Design review of a minibinder against ribosomal RNA large subunit methyltransferase H

A tryptophan on a loop is the landmark of this site on ribosomal RNA large subunit methyltransferase H from Alphaproteobacteria. Beside it, helices present methionine, leucine and valine side chains, bordered by charged residues. All structures and binding changes described here are computational predictions, not experimental observations.

Target sequence: MATKLIIRAGGTMRSGPEREMVDDYMQRASLLARQTGFISIEEQAVDMRSCKSRKDETERLFDGIPNTALCIALDERGKTLTSRQIAKTLAEARDDGQGELYLVIGAADGFDPSSIPSGVRRWALGPQTWPHKLVRVMIAEQTYRALSILAGTPYHRD

Starting binder, 64 residues: NDFWDGMLDVIDELIPLSEKGEAKYAAAGHTGLEDLPEDFRPFTAEQLRKAREFLLGIIAADNQ

Predicted complex (target, then binder):
Amino acid sequence: MATKLIIRAGGTMRSGPEREMVDDYMQRASLLARQTGFISIEEQAVDMRSCKSRKDETERLFDGIPNTALCIALDERGKTLTSRQIAKTLAEARDDGQGELYLVIGAADGFDPSSIPSGVRRWALGPQTWPHKLVRVMIAEQTYRALSILAGTPYHRD
Amino acid sequence: NDFWDGMLDVIDELIPLSEKGEAKYAAAGHTGLEDLPEDFRPFTAEQLRKAREFLLGIIAADNQ
């Protein structure tokens, strides 16, 4: 059984070094997808221009995710994990036969916490808040790093 | 290796790209990246160096 990994983020990122790095890491992660048991590694940018509040943004992000998908919100109030723990979670979703795994990044102002559905896990990128564009690059890098761990390539070092 | 190595790698790769973009933008006669609309505005190299110093402080504290 093969799993889609989707990085779903609030807001578009059109150009610049952050866009270039996300594209590079996503391409590298995609090259590892098949050998690590994933159908695809995808990015979805959700347009937030018509949203009027953090609540609207958060609702739009989660309304687009199937109820059957495993869903993880990247939220500073969540659990901080090591790269190997991230890789373990990806492997467990794959081995449990999950069709889709979503990693969800809020818009620039973050999530409205009361609007995150109750079944959504929460992960943090360490104990600090990071600016939105940096979070997007960091998640793309962590996805590639996690797949490198699963593939046994030398990119990640303990 | 910890999550922090990945974050440091990201910042270290962004800094030279931001410097290149800033130099290209300045050569075109603009005053700074702050003049771009927010959704087109990349981090400056100086902002990234400050974030890097902050991250190194976290790493040092974790090693204590």

The binder meets the target with two helices and the loop between them. Its first helix runs from target L125 and Q142 past M138 to M21 and P17. Its loop lies against target R14, E18 and K133, and its second helix covers target Q128 and W130. Each mutant is made from the best design so far and compared with it.

1. With L17A/F43W, the binder likely ranks alongside the starting design in predicted binding. Binder A17 still reaches target P17 but no longer M21. Binder W43 stays against target P131 but loses the backbone hydrogen bond to E18, and the surrounding loop lets go of target K133 and R14. The contacts do not explain why these losses cost so little. Neither replacement is kept.

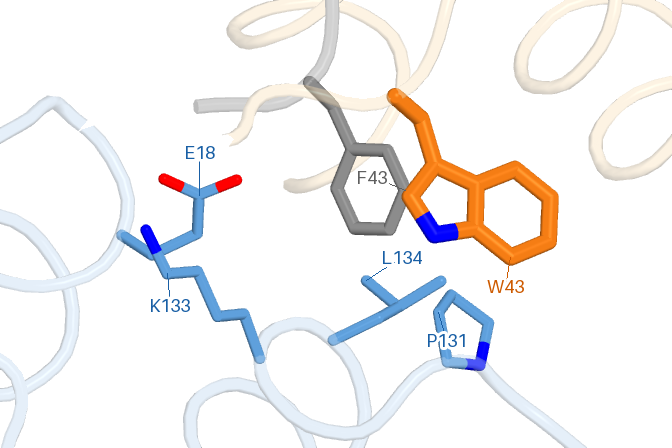
F43W beside target E18, P131, K133 and L134, with the old side chain gray, the new one orange and target residues blue. Only one of the repeated predictions is pictured each time, with dashes for its possible hydrogen bonds; the text counts only contacts that most of the models share.

2. With E13R in place, predicted binding is stronger than for the starting design. Like the glutamate, this first-helix arginine rests on target M21 and hydrogen bonds to Y25, but it also lies against Y25 and forms a salt bridge with D24. The charge pairing and added packing plausibly outweigh repulsion from nearby target R28. E13R is carried forward.

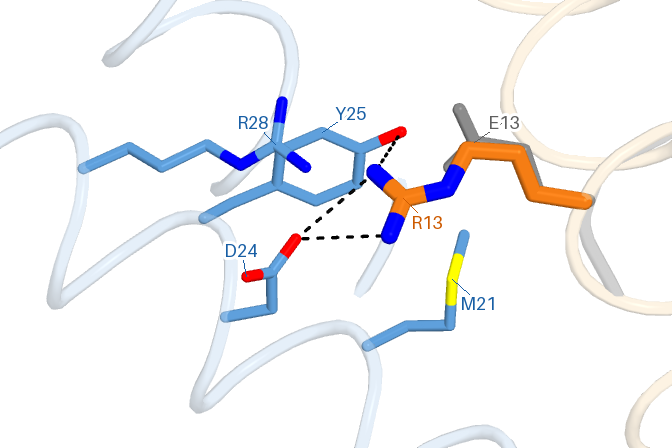
E13R with target M21, D24, Y25 and R28.

3. Per the model, D2S probably does not alter affinity for the target. The aspartate, at the start of the first helix, hydrogen bonds to target S83 and H156, whereas serine only grazes that area. Removing a negative charge near target D158 may offset the lost bonds. The binder keeps D2.

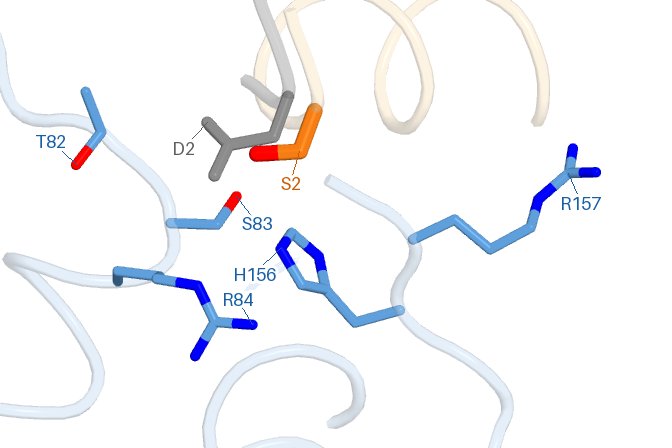
D2S with target T82, S83, H156 and R157.

4. As for P42D, this mutant is predicted to bind much like the best design so far. The loop proline touches target P17, while the aspartate lies against K133. Binder R41 and F43 lose their backbone hydrogen bonds to the target and binder F40 picks up target P17, apparently an even exchange. The proline stays.

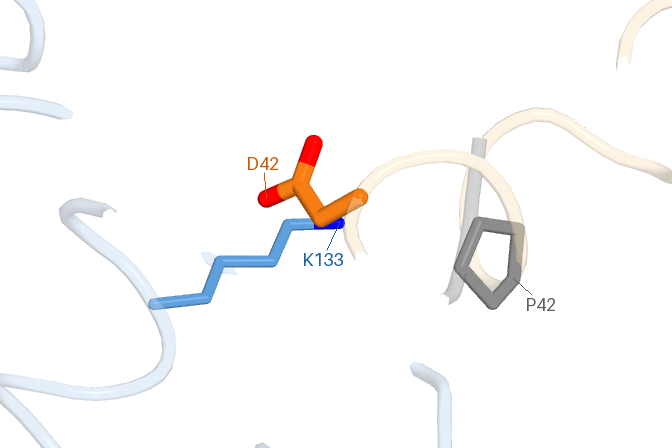
P42D near target K133, with the old binder laid onto the new pose.

5. Looking at F3L, the computed binding verdict is favorable. Leucine gives up the ring's contact with target G126, keeps L125 and Q142, and adds a backbone hydrogen bond to Q142. Binder N1 and D2 now meet target T82, and the D2 backbone bonds to target S83. The smaller side chain may let this end of the helix seat more closely. F3L is carried forward.

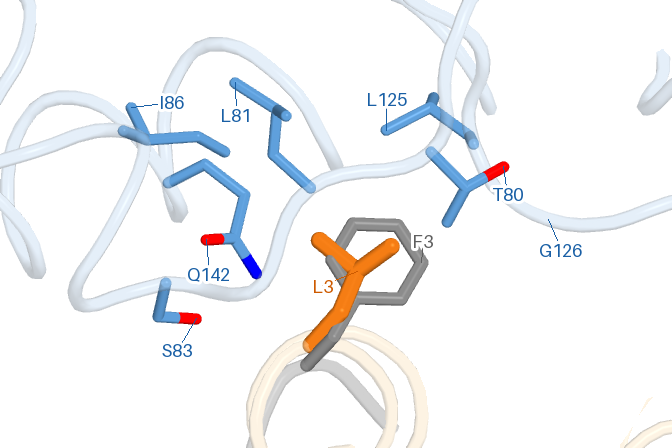
F3L with target S83, L125, G126 and Q142.

6. The pair R13K/L55P is predicted to underperform the best design so far by a wide margin. The binder cannot be placed reliably, so its new contacts are unknown. Lysine retains the charge that pairs with target D24, but proline replaces a leucine on target W130 and lacks the backbone NH a helix needs. Disruption of the second helix is the likelier cause, though the pair does not isolate it. Both are dropped.

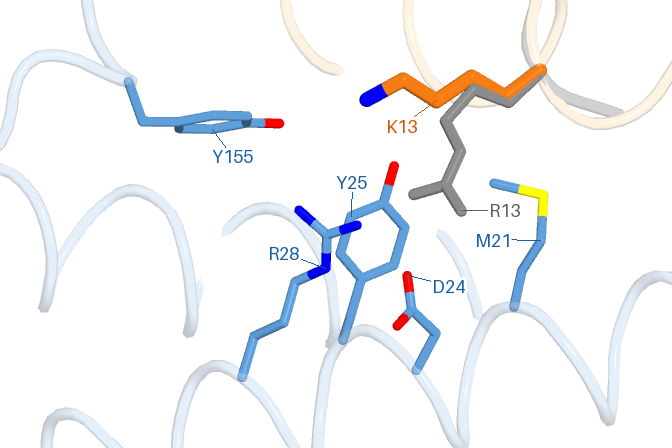
R13K with target M21, D24, Y25 and R28.

7. With N1Y/L3V, the binder likely ranks below the best design so far in predicted binding. The binder's first residue shifts from target T82 to T80. Valine still meets target Q142 but loses the backbone bond to it and the contact with L125. It may be too short here, and it favors helices less than leucine, but the tyrosine could share the blame. Neither is kept.

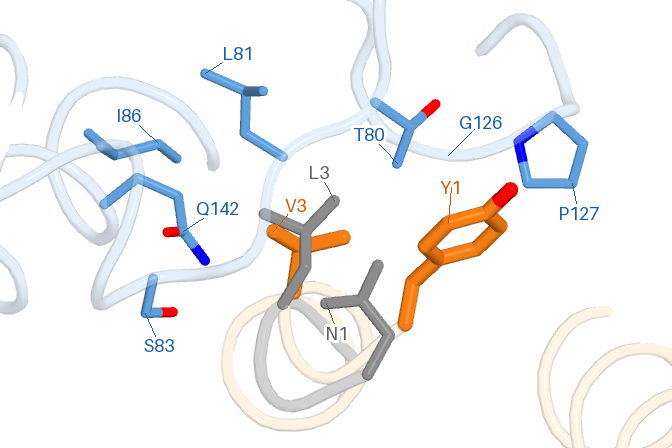
N1Y and L3V with target T80, S83, G126 and Q142.

8. With F40N/F54I in place, modelled binding is stronger than for the best design so far. In the loop, asparagine lies against target R14 as phenylalanine did. In the second helix, isoleucine keeps target Q128 and adds W130, while binder I58 gains target P127 and W130. A closer fit around the tryptophan is a reasonable explanation, although neither replacement is tested alone. Both are carried forward.

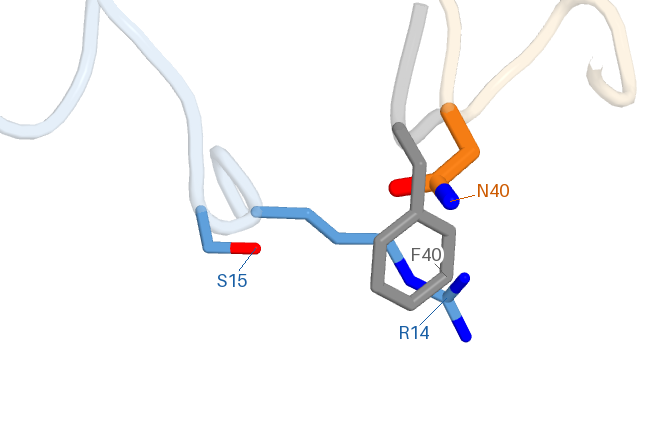
F40N with target R14 and S15.

9. Per the model, L3Y/L17F probably lowers affinity sharply. No dependable arrangement of the complex emerges. Both leucines belong to the first helix, with L3 against target L125 and Q142 and L17 against target P17 and M21. Aromatic rings may crowd these spots, but phenylalanine is accommodated at position 3 in the starting design, so a ring there is not a sufficient explanation. Both leucines stay.

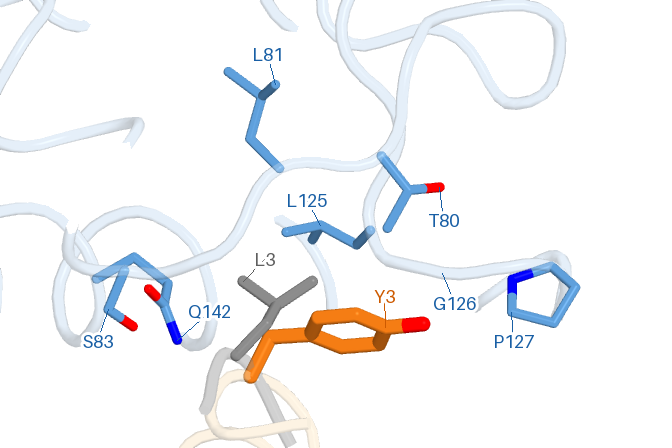
L3Y with target L81, L125, G126 and Q142.

10. As for G6A/V10I, this mutant is expected to bind far more loosely. Alanine, like glycine, only skims target E141, Q142 and R145. Isoleucine keeps target V137, M138 and E141 while trading Y25 for M21. Binder N1 loses target T82, and binder D2 loses its hydrogen bond to target H156. Extra bulk beneath the first helix may shift it, though the contact changes look modest for so large a drop. Neither is kept.

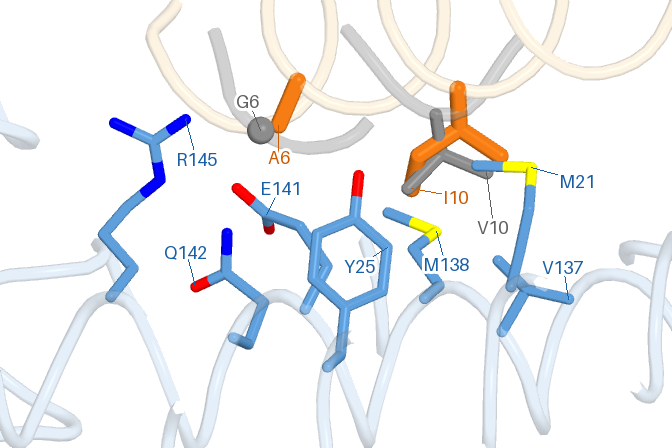
G6A and V10I with target M21, Y25, M138, E141 and Q142.

11. Looking at R52K, the predicted binding verdict is neutral. Neither side chain makes lasting contact with the target from this second-helix position, and the positive charge is conserved, which probably explains the indifference. The binder keeps R52.

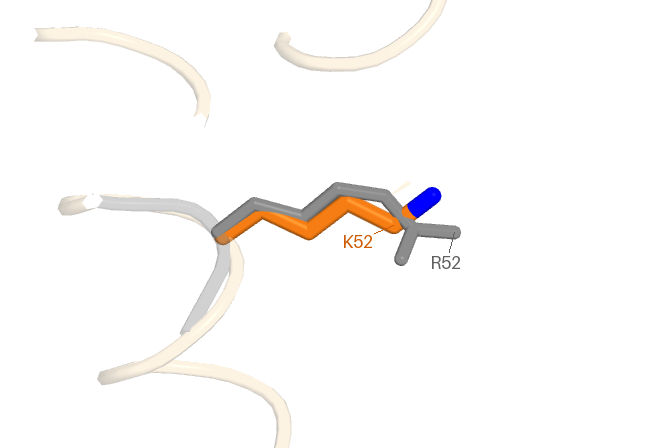
R52K, with no target residue close enough to be drawn.

12. The pair L55F/I58S is computed to underperform the best design so far. Phenylalanine reaches target Q128 as well as W130, but serine loses the isoleucine's hold on P127 and W130. Binder I54 also comes away from target Q128 and W130. New contacts from binder W4 and I11 seem not to make up for the thinner nonpolar cover from the second helix. Both replacements are dropped.

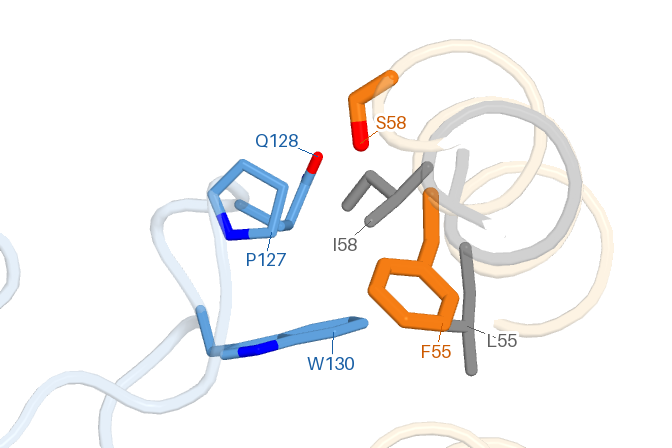
L55F and I58S with target P127, Q128 and W130.

13. With G21F/F43M, the binder likely ranks above the best design so far in predicted binding. Binder F21 reaches target P17 from a first-helix position where glycine has no stable contact. In the loop, methionine keeps target P131, L134 and the backbone bond to E18, while giving up the ring's packing against E18 and K133. Binder I11 gains target L134, and binder E38 and D39 gain hydrogen bonds to target K133 and T12, respectively. The added nonpolar surface, the resettled loop or both could be responsible. Both are carried forward.

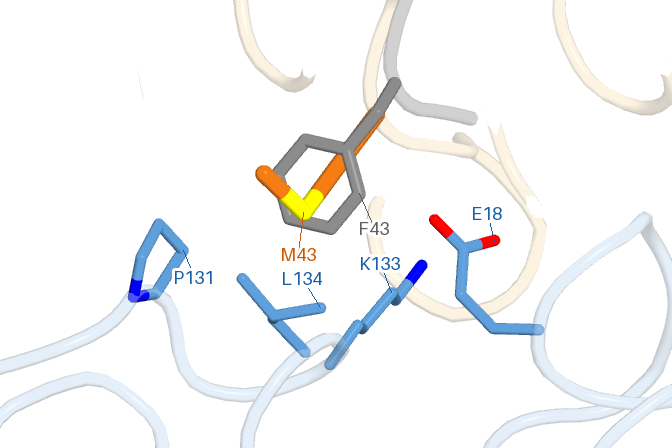
F43M with target E18, P131, K133 and L134.

14. With I11F in place, predicted binding is about the same as for the best design so far. Either side chain lies on target L134 and M138. With the ring present, binder M7, V10 and M43 lose target W130, M138 and L134, respectively, so it may simply take surface from its neighbors. The isoleucine stays.

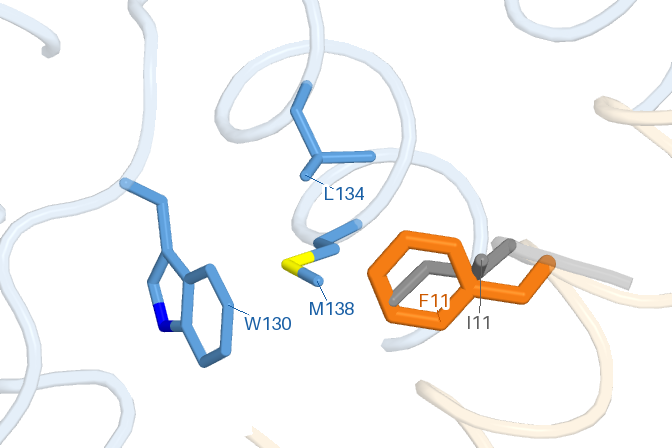
I11F with target W130, L134 and M138.

15. Per the model, L55F probably lowers affinity for the target. The ring contacts target W130 as leucine does, but binder A51 loses that residue, and binder D39 and N40 lose hydrogen bonds to target R14 and S15. Bulk here seems to push other parts of the binder away, which may also contribute to the result for mutant 12. The leucine stays.

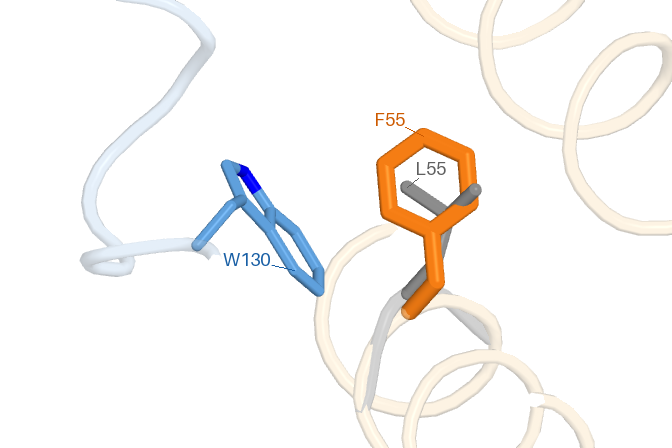
L55F with target W130.

16. As for G6Q/L14R, this mutant is predicted to bind far more loosely. Glutamine makes hydrogen bonds to target S83 and Q142 that glycine lacks. Arginine keeps the leucine's contacts with target P17, E18 and M21 and adds a salt bridge to E18. However, binder N1 and D2 lose target T82, and D2 loses its backbone bond to target S83. Crowding at position 6, as suspected in mutant 10, or partial burial of a charge at position 14 may outweigh the new bonds. Neither is kept.

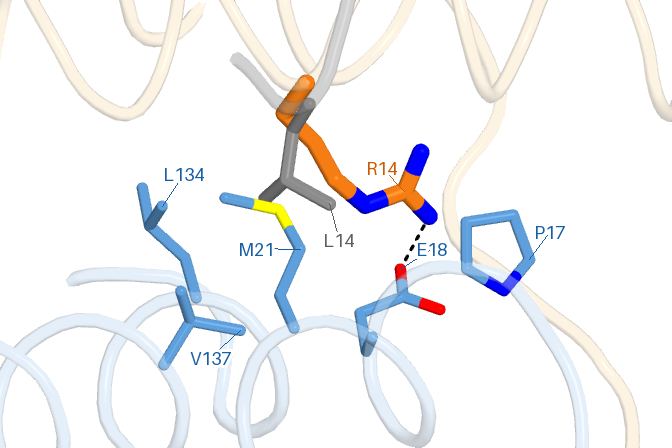
L14R with target P17, E18, M21, L134 and V137.

17. Looking at D2E, the computed binding verdict is neutral. The longer side chain leaves target T82, S83 and H156 for a salt bridge with R84, and binder D9 pairs with target R157. Binder L3 loses target L125 and moves its backbone bond from Q142 to S83. One polar network appears to substitute for another, and D2 is retained.

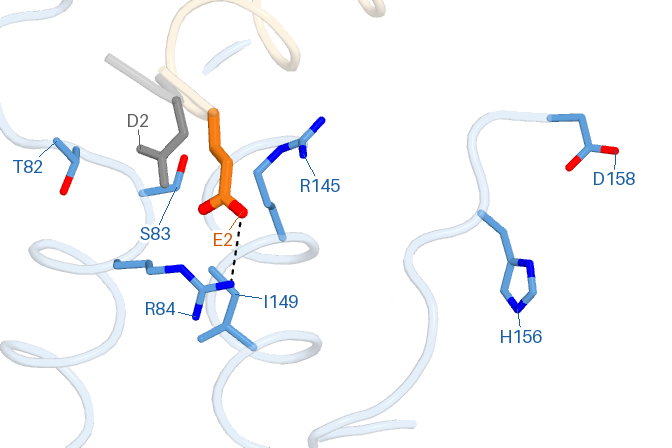
D2E with target T82, S83, R84 and H156.

The best design overall is mutant 13, which carries F3L/E13R/G21F/F40N/F43M/F54I. It is predicted to bind far better than the starting design, and its interface is modelled with confidence.

Final sequence: NDLWDGMLDVIDRLIPLSEKFEAKYAAAGHTGLEDLPEDNRPMTAEQLRKAREILLGIIAADNQ

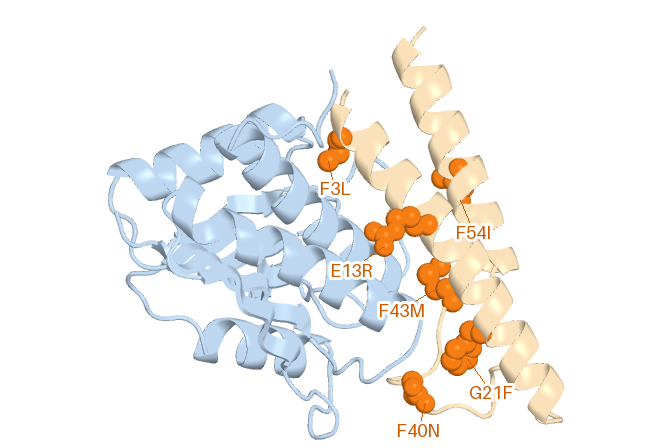
The whole final complex, with the target pale blue, the binder pale orange and side chains that differ from the start as orange spheres.

Around target W130, the predictions favor an intact second helix with aliphatic side chains, as in binder I54, L55 and I58. Phenylalanine at 55 is unfavorable by itself, while proline at 55 and serine at 58 each appear in a losing pair.

Along the first helix, binder M7, V10, I11, L14 and L17 cover the nonpolar strip around target M138, M21 and P17. The best-supported choices are leucine at 3 and arginine at 13, opposite target D24. Glycine is the safest choice at 6, since both mutants that enlarge it fare far worse, although each carries another replacement.

In the binder loop, the favored design uses backbone hydrogen bonds to target R14, E18 and K133. Its N40 and M43 are supported only together with I54 and F21, respectively. Binder positions 2, 11, 42 and 52 tolerate the replacements tried without gaining from them. Overall, the predictions favor closely fitting nonpolar side chains with a complementary charge at the edge, and they argue against adding bulk or charge beneath the first helix merely to gain polar bonds.